# A nanobody against the Serratia proteamaculans Rho-binding antiterminator

A leucine in a loop near the C-terminus marks this site on the Rho-binding antiterminator of Serratia proteamaculans. Beside the loop runs a helix that mixes acidic and hydrophobic side chains.

Target sequence: MNRYQPINCDLHDFLEIACLYGYRLDVELVNGQRFQATALTIQTLANEGEFIYFDNQQVCRLDHLSAITPKERDALFGRIALTE

Starting nanobody: QVQLQESGGGLVQTGGSLRLSCKASGRTSNVVLTAWSRQAPGKQREFVASIAKRSPLTYYSGSVKGRFTVSRDNAKETVYLQMNDLKPEDSAVYYCAAIALDRSGGRVTPIEYWGRGTQVTVSS

The two are predicted to dock like this:
């Protein structure tokens, strides 16, 4: 089933903070891929779900994220697991 | 529109404990997380710990992990910092900050609210 499953609201808020402060994230995907990129924005696409956009041209549906970790020393939060 | 008041600071011996409180008032429904920071004389402010408003997520700097515990009481709109095994290098003014997301005007804007700070002094 490829239907979007909304993520927890509190976890959504952490992704919003990452975008607004422009955090560089270590991104882990549920399919096992990892990359580092700066979070830019989150957009809702009608009938498709919510997507986060990164500065490396990656676009990820939020329910495909396994974890994010800000890389800044002074970041306000550490690793956030979205699938645990 | 959020006011923060720290309390609980004071003088304590090395190895001792203190519990700081950060009481929030005003429009706290938009707050996403609360963070503790500290600043010693002549030094830059540094992050200490944070806690999410609506989940058990917490985060600690390496210098305090294992010794400090952040917690919250949402009914009292209060965040706590339990500081155990205190050391002279923990001496500082401790500040709490609340990070809120303002969604008015059709976009999301972060807003930081800061308290005035409370002094912690650890004697050797």
């Amino acid at each position: 089933m490829n239907r979007y499953q909304p993520i927890n609201c509190d976890l959504h808020d952490f992704l919003e903070i990452a975008c607004l402060y422009g955090y560089r994230l270590d991104v882990e995907l549920v399919n096992g891929q990892r990359f580092q990129a700066t979070a830019l924005t989150i957009q809702t696409l009608a009938n498709e779900g919510e997507f986060i956009y990164f500065d490396n041209q990656q676009v990820c549906r939020l329910d495909h994220l396994s974890a994010i970790t800000p890389k800044e020393r002074d970041a306000l939060f550490g690793r956030i697991a979205l699938t645990e | 529109q959020v006011q923060l008041q720290e309390s609980g600071g004071g003088l304590v011996q090395t190895g001792g404990s203190l519990r700081l409180s950060c009481k929030a008032s005003g429009r706290t429904s938009n707050v996403v997380l609360t963070a503790w920071s500290r600043q010693a004389p002549g030094k830059q402010r540094e992050f200490v710990a944070s806690i999410a408003k609506r989940s058990p997520l917490t985060y600690y700097s390496g210098s305090v992990k294992g010794r400090f515990t952040v917690s919250r009481d949402n009914a009292k709109e209060t965040v706590y910092l339990q500081m155990n095994d205190l050391k002279p290098e923990d001496s500082a003014v401790y500040y709490c900050a609340a990070i809120a997301l303002d969604r008015s005007g059709g976009r999301v804007t972060p807003i930081e609210y800061w308290g005035r700070g409370t002094q912690v002094t650890v004697s050797s």

Structures and outcomes alike are computed, not measured, and reflect how a structure prediction model rates each variant's interface. Numbering is sequential along each chain, with no antibody scheme.

At the start, the nanobody's Leu33, Phe47, Ser50 and Ile99 surround that leucine, target Leu76. Its Arg54 and Arg103 pair with target Asp13, and its Glu112 hydrogen-bonds to target Tyr21. Each step edits the parent sequence, meaning the best nanobody so far.

## Charges facing the helix

Step 1, Arg103Gly + Thr109Ser, comes out far behind in the prediction. In CDR3, Arg103 forms a salt bridge with target Asp13, while Thr109 only grazes target Leu20. The variant has no reliable placement. Losing the charge pair is a plausible cause, though the edits are not separated.

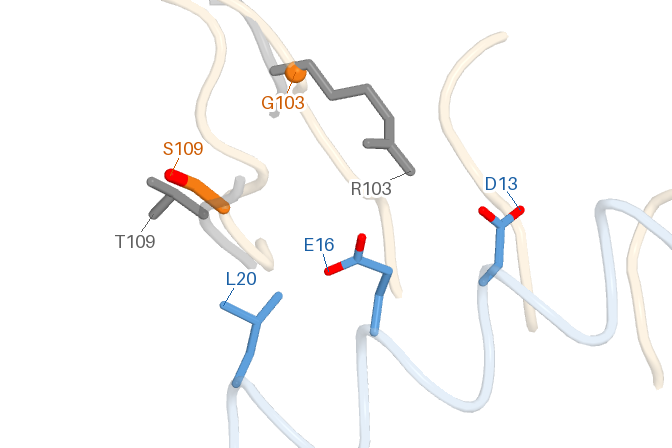
Arg103Gly + Thr109Ser near target Asp13, Glu16 and Leu20, with old side chains gray, new ones orange and target residues blue. These views use one predicted model apiece and draw its polar contacts as dashes; some don't hold up in repeat predictions, and the text doesn't count them.

Step 2 makes Arg54Asn + Glu112Ile and lands far behind in the prediction. Asparagine lacks the charge that pairs with target Asp13, and an isoleucine side chain cannot hydrogen-bond to target Tyr21. Either loss could explain why the model finds no convincing complex.

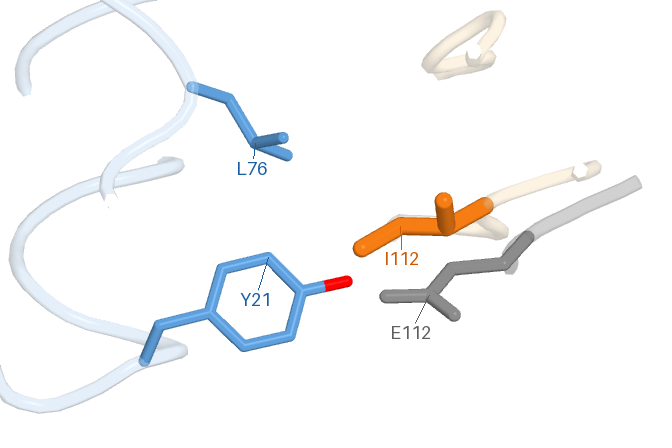
Glu112Ile beside target Tyr21 and Leu76.

## CDR2 between loop and helix

With Tyr59Leu + Ile99Trp, step 3 falls far behind in the prediction. Binder Tyr59 lies against target Phe77 and Gly78, and binder Ile99 against target Leu76. Tryptophan may crowd that leucine, but the variant's placement is too uncertain to tell.

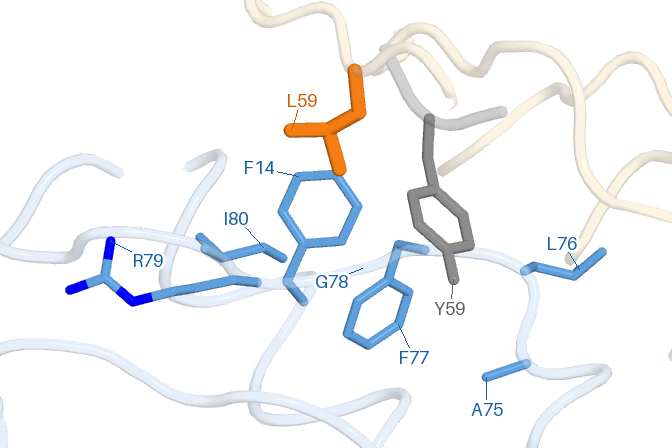
Tyr59Leu with target Phe14 and the loop from Ala75 to Ile80.

Step 4, Ser50Lys + Leu57Arg, comes out far behind in the prediction. Binder Ser50 hydrogen-bonds to the backbone of target Leu76, and binder Leu57 rests on target Phe14. No dependable complex emerges, perhaps because long, charged side chains suit this largely nonpolar patch poorly.

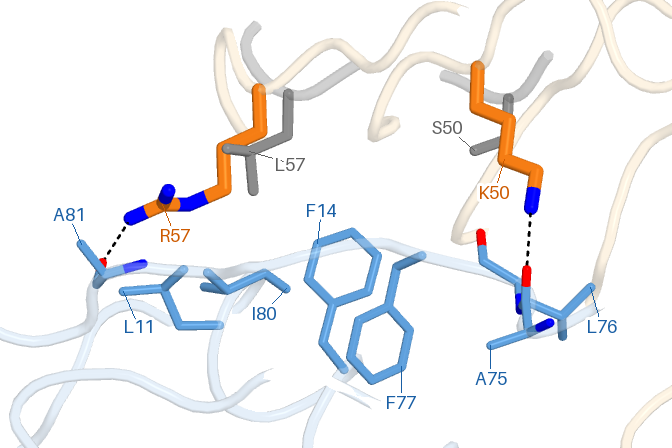
Ser50Lys + Leu57Arg near target Leu11, Phe14, Leu76, Phe77 and Ile80.

Step 5, Ala52Gly + Arg54Lys, comes out ahead in the prediction. Glycine keeps only a trace of alanine's contact with target Phe14. Lysine stays against target Asp10 but, in this model, lacks arginine's salt bridge to Asp13. Binder Leu57 newly reaches target Ile80. CDR2 may settle more comfortably, though the contacts do not clearly explain the gain. Both edits carry forward.

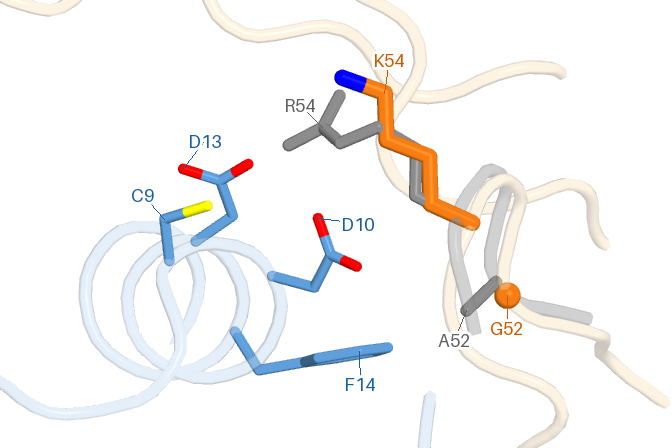
Ala52Gly + Arg54Lys beside target Cys9, Asp10, Asp13 and Phe14.

## The hydrophobic face around target Phe14

In step 6, Val32Arg + Leu101Asn finishes far behind the new parent sequence in the prediction. Both original side chains touch target Asp13 and Ile17, with the valine also meeting Phe14 and the leucine Glu16. The variant cannot be placed reliably. Despite the nearby acids, this stretch may need nonpolar partners.

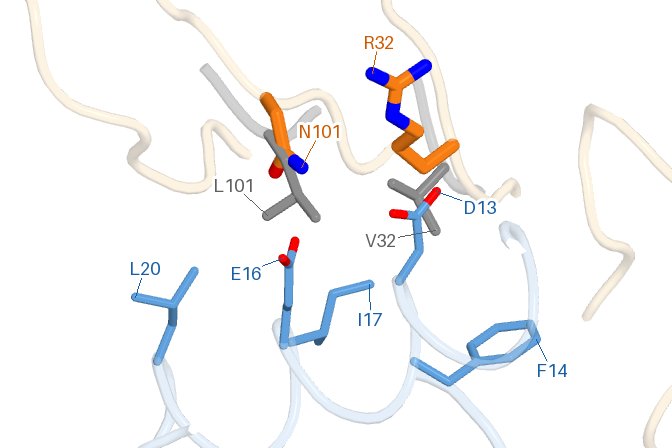
Val32Arg + Leu101Asn facing target Asp13, Phe14, Glu16, Ile17 and Leu20.

Step 7 makes Tyr59Met alone and moves ahead in the prediction. Where tyrosine meets target Phe77 and Gly78, methionine meets Phe14, Phe77 and Ile80, so its flexible, nonpolar chain appears to bridge helix and loop. Elsewhere, binder Gln44 and Glu46 reach target Arg73, and binder Leu33 replaces Val32 against target Ile17. Binder Lys54 and Leu57 lose their packing with target Asp10 and Ile80, respectively. Met59 joins the parent sequence.

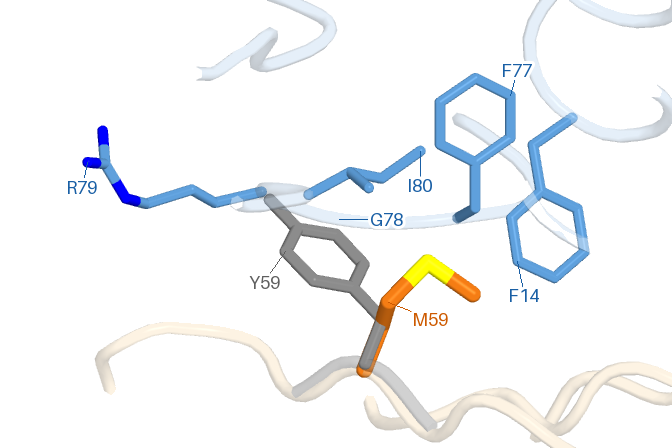
Tyr59Met among target Phe14, Phe77, Gly78 and Ile80, with the old binder laid onto the new pose.

Met59Gln + Val108His, step 8, comes out behind in the prediction. Glutamine keeps target Phe14 and Ile80 but trades Phe77 for Gly78. Histidine gives up valine's contact with target Leu20 and hydrogen-bonds to Glu16, while binder Leu33 loses target Leu76. New contacts apparently fail to repay the lost hydrophobic ones, though neither edit can be singled out.

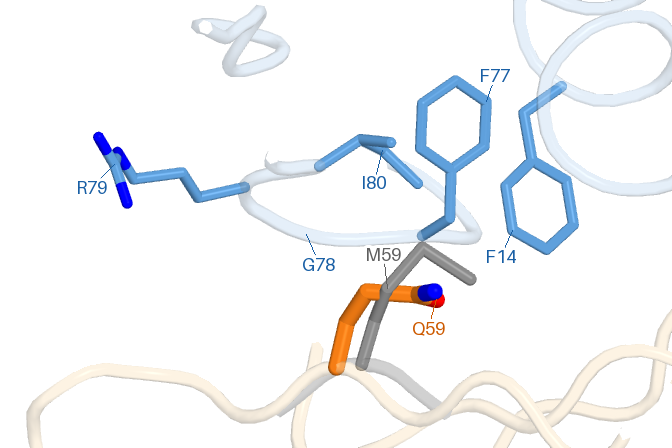
Met59Gln with target Phe14 and the loop from Phe77 to Ile80.

## Around target Leu76 and Phe77

Step 9, Ser50Ile + Arg103Pro, ends far behind in the prediction. Binder Ser50 now just brushes target Leu76, Phe77 and Gly78, and binder Arg103 pairs with target Asp13 and Glu16. Isoleucine may crowd the target loop, while proline removes the charge and constrains CDR3. There is no trustworthy structure to distinguish these effects.

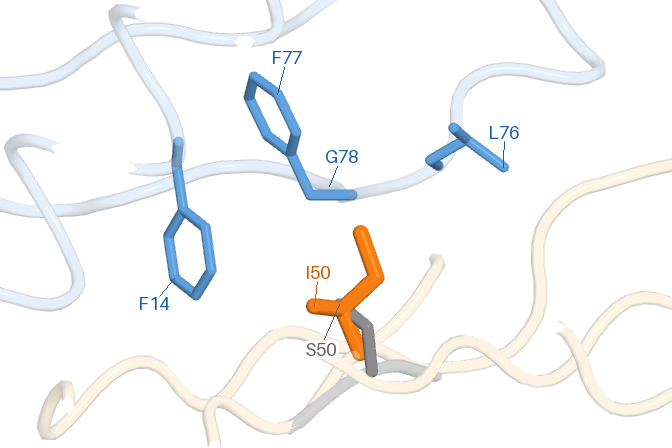
Ser50Ile near target Phe14, Leu76, Phe77 and Gly78, with the variant laid onto the earlier design's pose.

Leu33Trp puts step 10 far behind in the prediction. Leucine touches target Phe14, Ile17 and Leu76. Tryptophan keeps Phe14 and Ile17, adds Phe77 and hydrogen-bonds to the Leu76 backbone. However, binder Lys53 and Lys54 lose their backbone hydrogen bonds to target Asp10, suggesting that the large ring displaces CDR2.

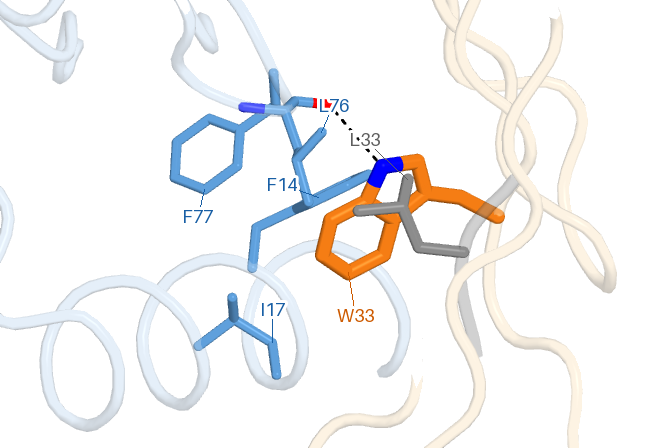
Leu33Trp among target Phe14, Ile17, Leu76 and Phe77.

Step 11 combines Ser50Phe + Gly52His and comes out far behind in the prediction. The serine skims the target loop, and the glycine skims target Asp10 and Phe14. With rings at both positions the model cannot settle on a complex, so light contact need not mean spare room.

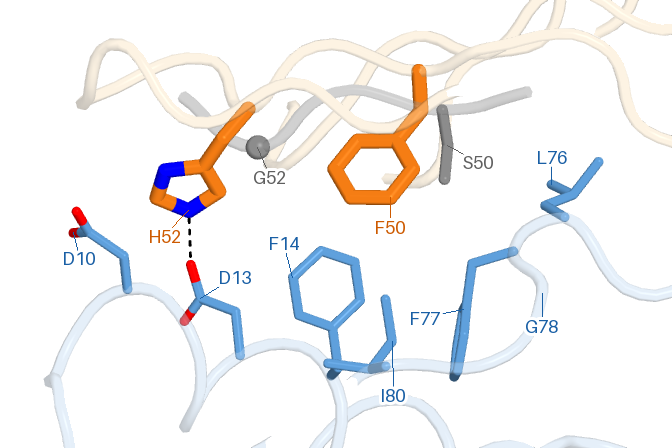
Ser50Phe + Gly52His near target Asp10, Phe14, Leu76 and Phe77.

## The ends of the helix and the adjoining loop

In step 12, Pro56Gly + Leu57Pro comes out ahead in the prediction. Binder position 56 only grazes target Asp10, before and after. Pro57 retains leucine's contacts with target Asp10, Leu11 and Phe14, but loses Asn8 and the backbone hydrogen bond to Asp10. Binder Ser55 gains a hydrogen bond to that aspartate, and Lys54 leans against it, while binder Leu33 loses target Ile17. Shifting the proline may reshape the CDR2 turn favorably. The edits carry forward together.

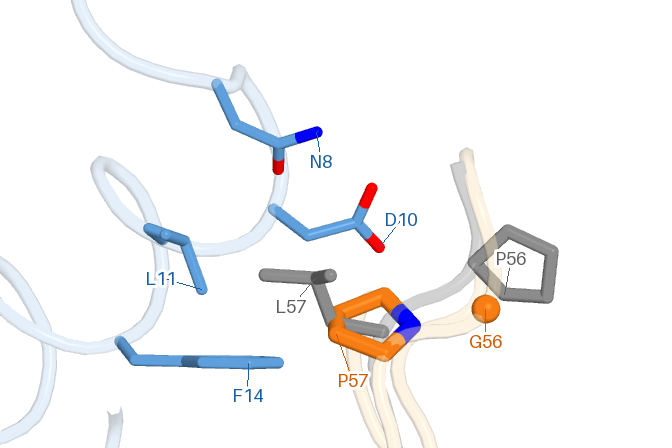
Pro56Gly + Leu57Pro beside target Asn8, Asp10, Leu11 and Phe14.

Step 13, Glu112Tyr, drops far behind in the prediction. Tyrosine still touches target Tyr21 and Leu76, but hydrogen-bonds to Tyr23 instead of Tyr21. Although target Leu76 gains neighbors, binder Glu46 loses its contact with target Arg73, and binder Phe47 its backbone hydrogen bond to that residue. The ring may unseat the framework from the loop.

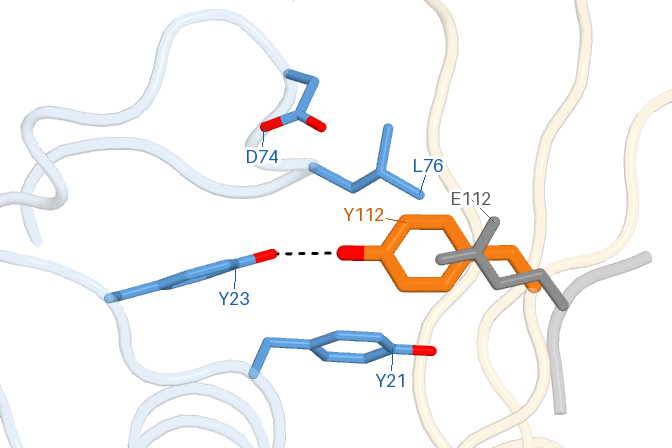
Glu112Tyr with target Tyr21, Tyr23, Asp74 and Leu76.

Ser50Arg on its own leaves step 14 far behind in the prediction. Serine makes only glancing contact with target Leu76, Phe77 and Gly78, yet arginine yields no credible complex. Bulk could be the problem, which would fit the earlier lysine, isoleucine and phenylalanine variants, and charge may add to it.

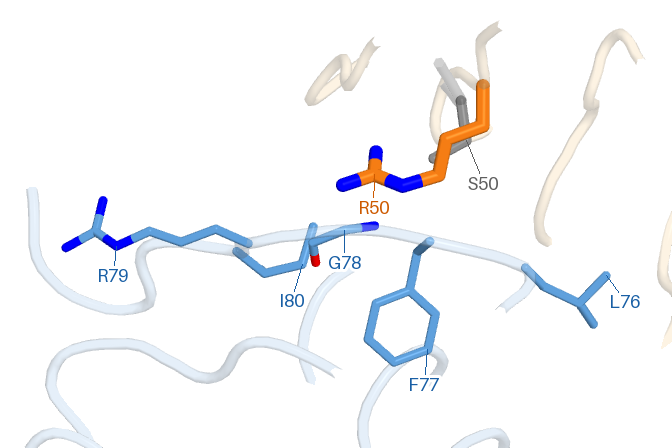
Ser50Arg beside the target loop from Leu76 to Ile80.

Step 15 makes Pro57Glu + Glu112Asp and comes out far behind in the prediction. Glu57 keeps proline's contacts and adds hydrogen bonds with target Asn8 and Asp10, but brings negative charge beside that aspartate, to which binder Lys53 loses its backbone bond. The shorter Asp112 loses target Leu76 and the hydrogen bond to Tyr21. Either edit could be responsible.

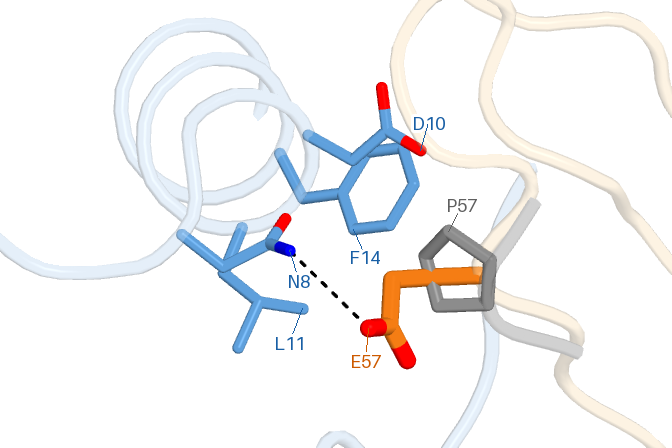
Pro57Glu near target Asn8, Asp10, Leu11 and Phe14.

With Leu33Tyr + Lys54Arg, step 16 falls far behind in the prediction. Tyrosine adds contact with target Ile17 and a hydrogen bond to the Leu76 backbone. Arginine keeps the salt bridge that lysine now makes with target Asp13 and adds one with Asp10. Yet binder Lys53 loses its bond to target Asp10, and binder Pro57 leaves target Phe14. The resemblance to Leu33Trp suggests that the ring disturbs CDR2, without isolating it.

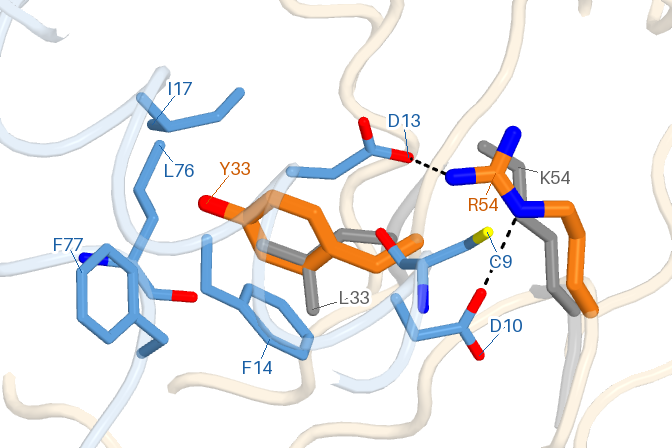
Leu33Tyr + Lys54Arg among target Asp10, Asp13, Phe14, Ile17 and Leu76.

## The whole interface

The best design is the one from step 12, carrying Ala52Gly + Arg54Lys + Pro56Gly + Leu57Pro + Tyr59Met. It comes out far ahead of the start in the prediction, with a confidently modelled interface.

Final sequence: QVQLQESGGGLVQTGGSLRLSCKASGRTSNVVLTAWSRQAPGKQREFVASIGKKSGPTMYSGSVKGRFTVSRDNAKETVYLQMNDLKPEDSAVYYCAAIALDRSGGRVTPIEYWGRGTQVTVSS

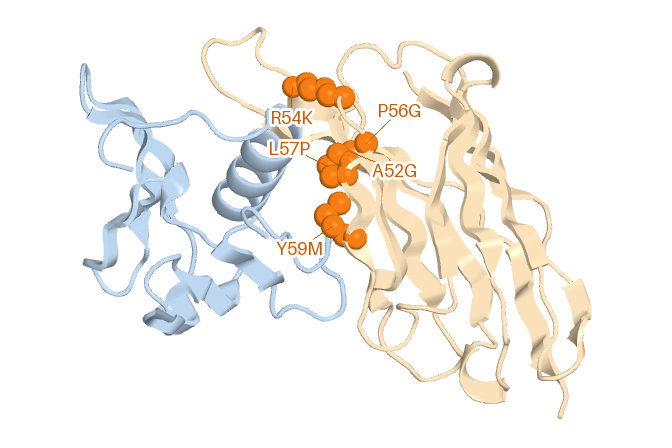
The final complex, with the target pale blue, the binder pale orange and side chains that differ from the start as orange spheres.

The predictions favor a closely fitted hydrophobic center. Binder Leu33, Phe47, Ile99 and Trp114 surround target Leu76, while a flexible, nonpolar Met59 spans target Phe14, Phe77 and Ile80. Binder Val108 and Pro110 cover target Leu20.

Around that center, they favor a CDR2 turn with glycines at 52 and 56 and proline at 57, in which the backbone of residues 53 to 55 hydrogen-bonds to target Asp10. Positive side chains at binder 54 and 103 meet target Asp13, the latter also reaching Glu16. A glutamate at binder 112 reaches target Tyr21.

The clearest things to avoid, each predicted to be costly alone, are tryptophan at binder 33, arginine at 50 and tyrosine at 112. Paired edits suggest, less firmly, keeping position 50 small, Arg103 in place, and positions 32, 59, 101 and 108 nonpolar. Extra local contacts are disfavored when they loosen the modelled hold on target Asp10 or Arg73.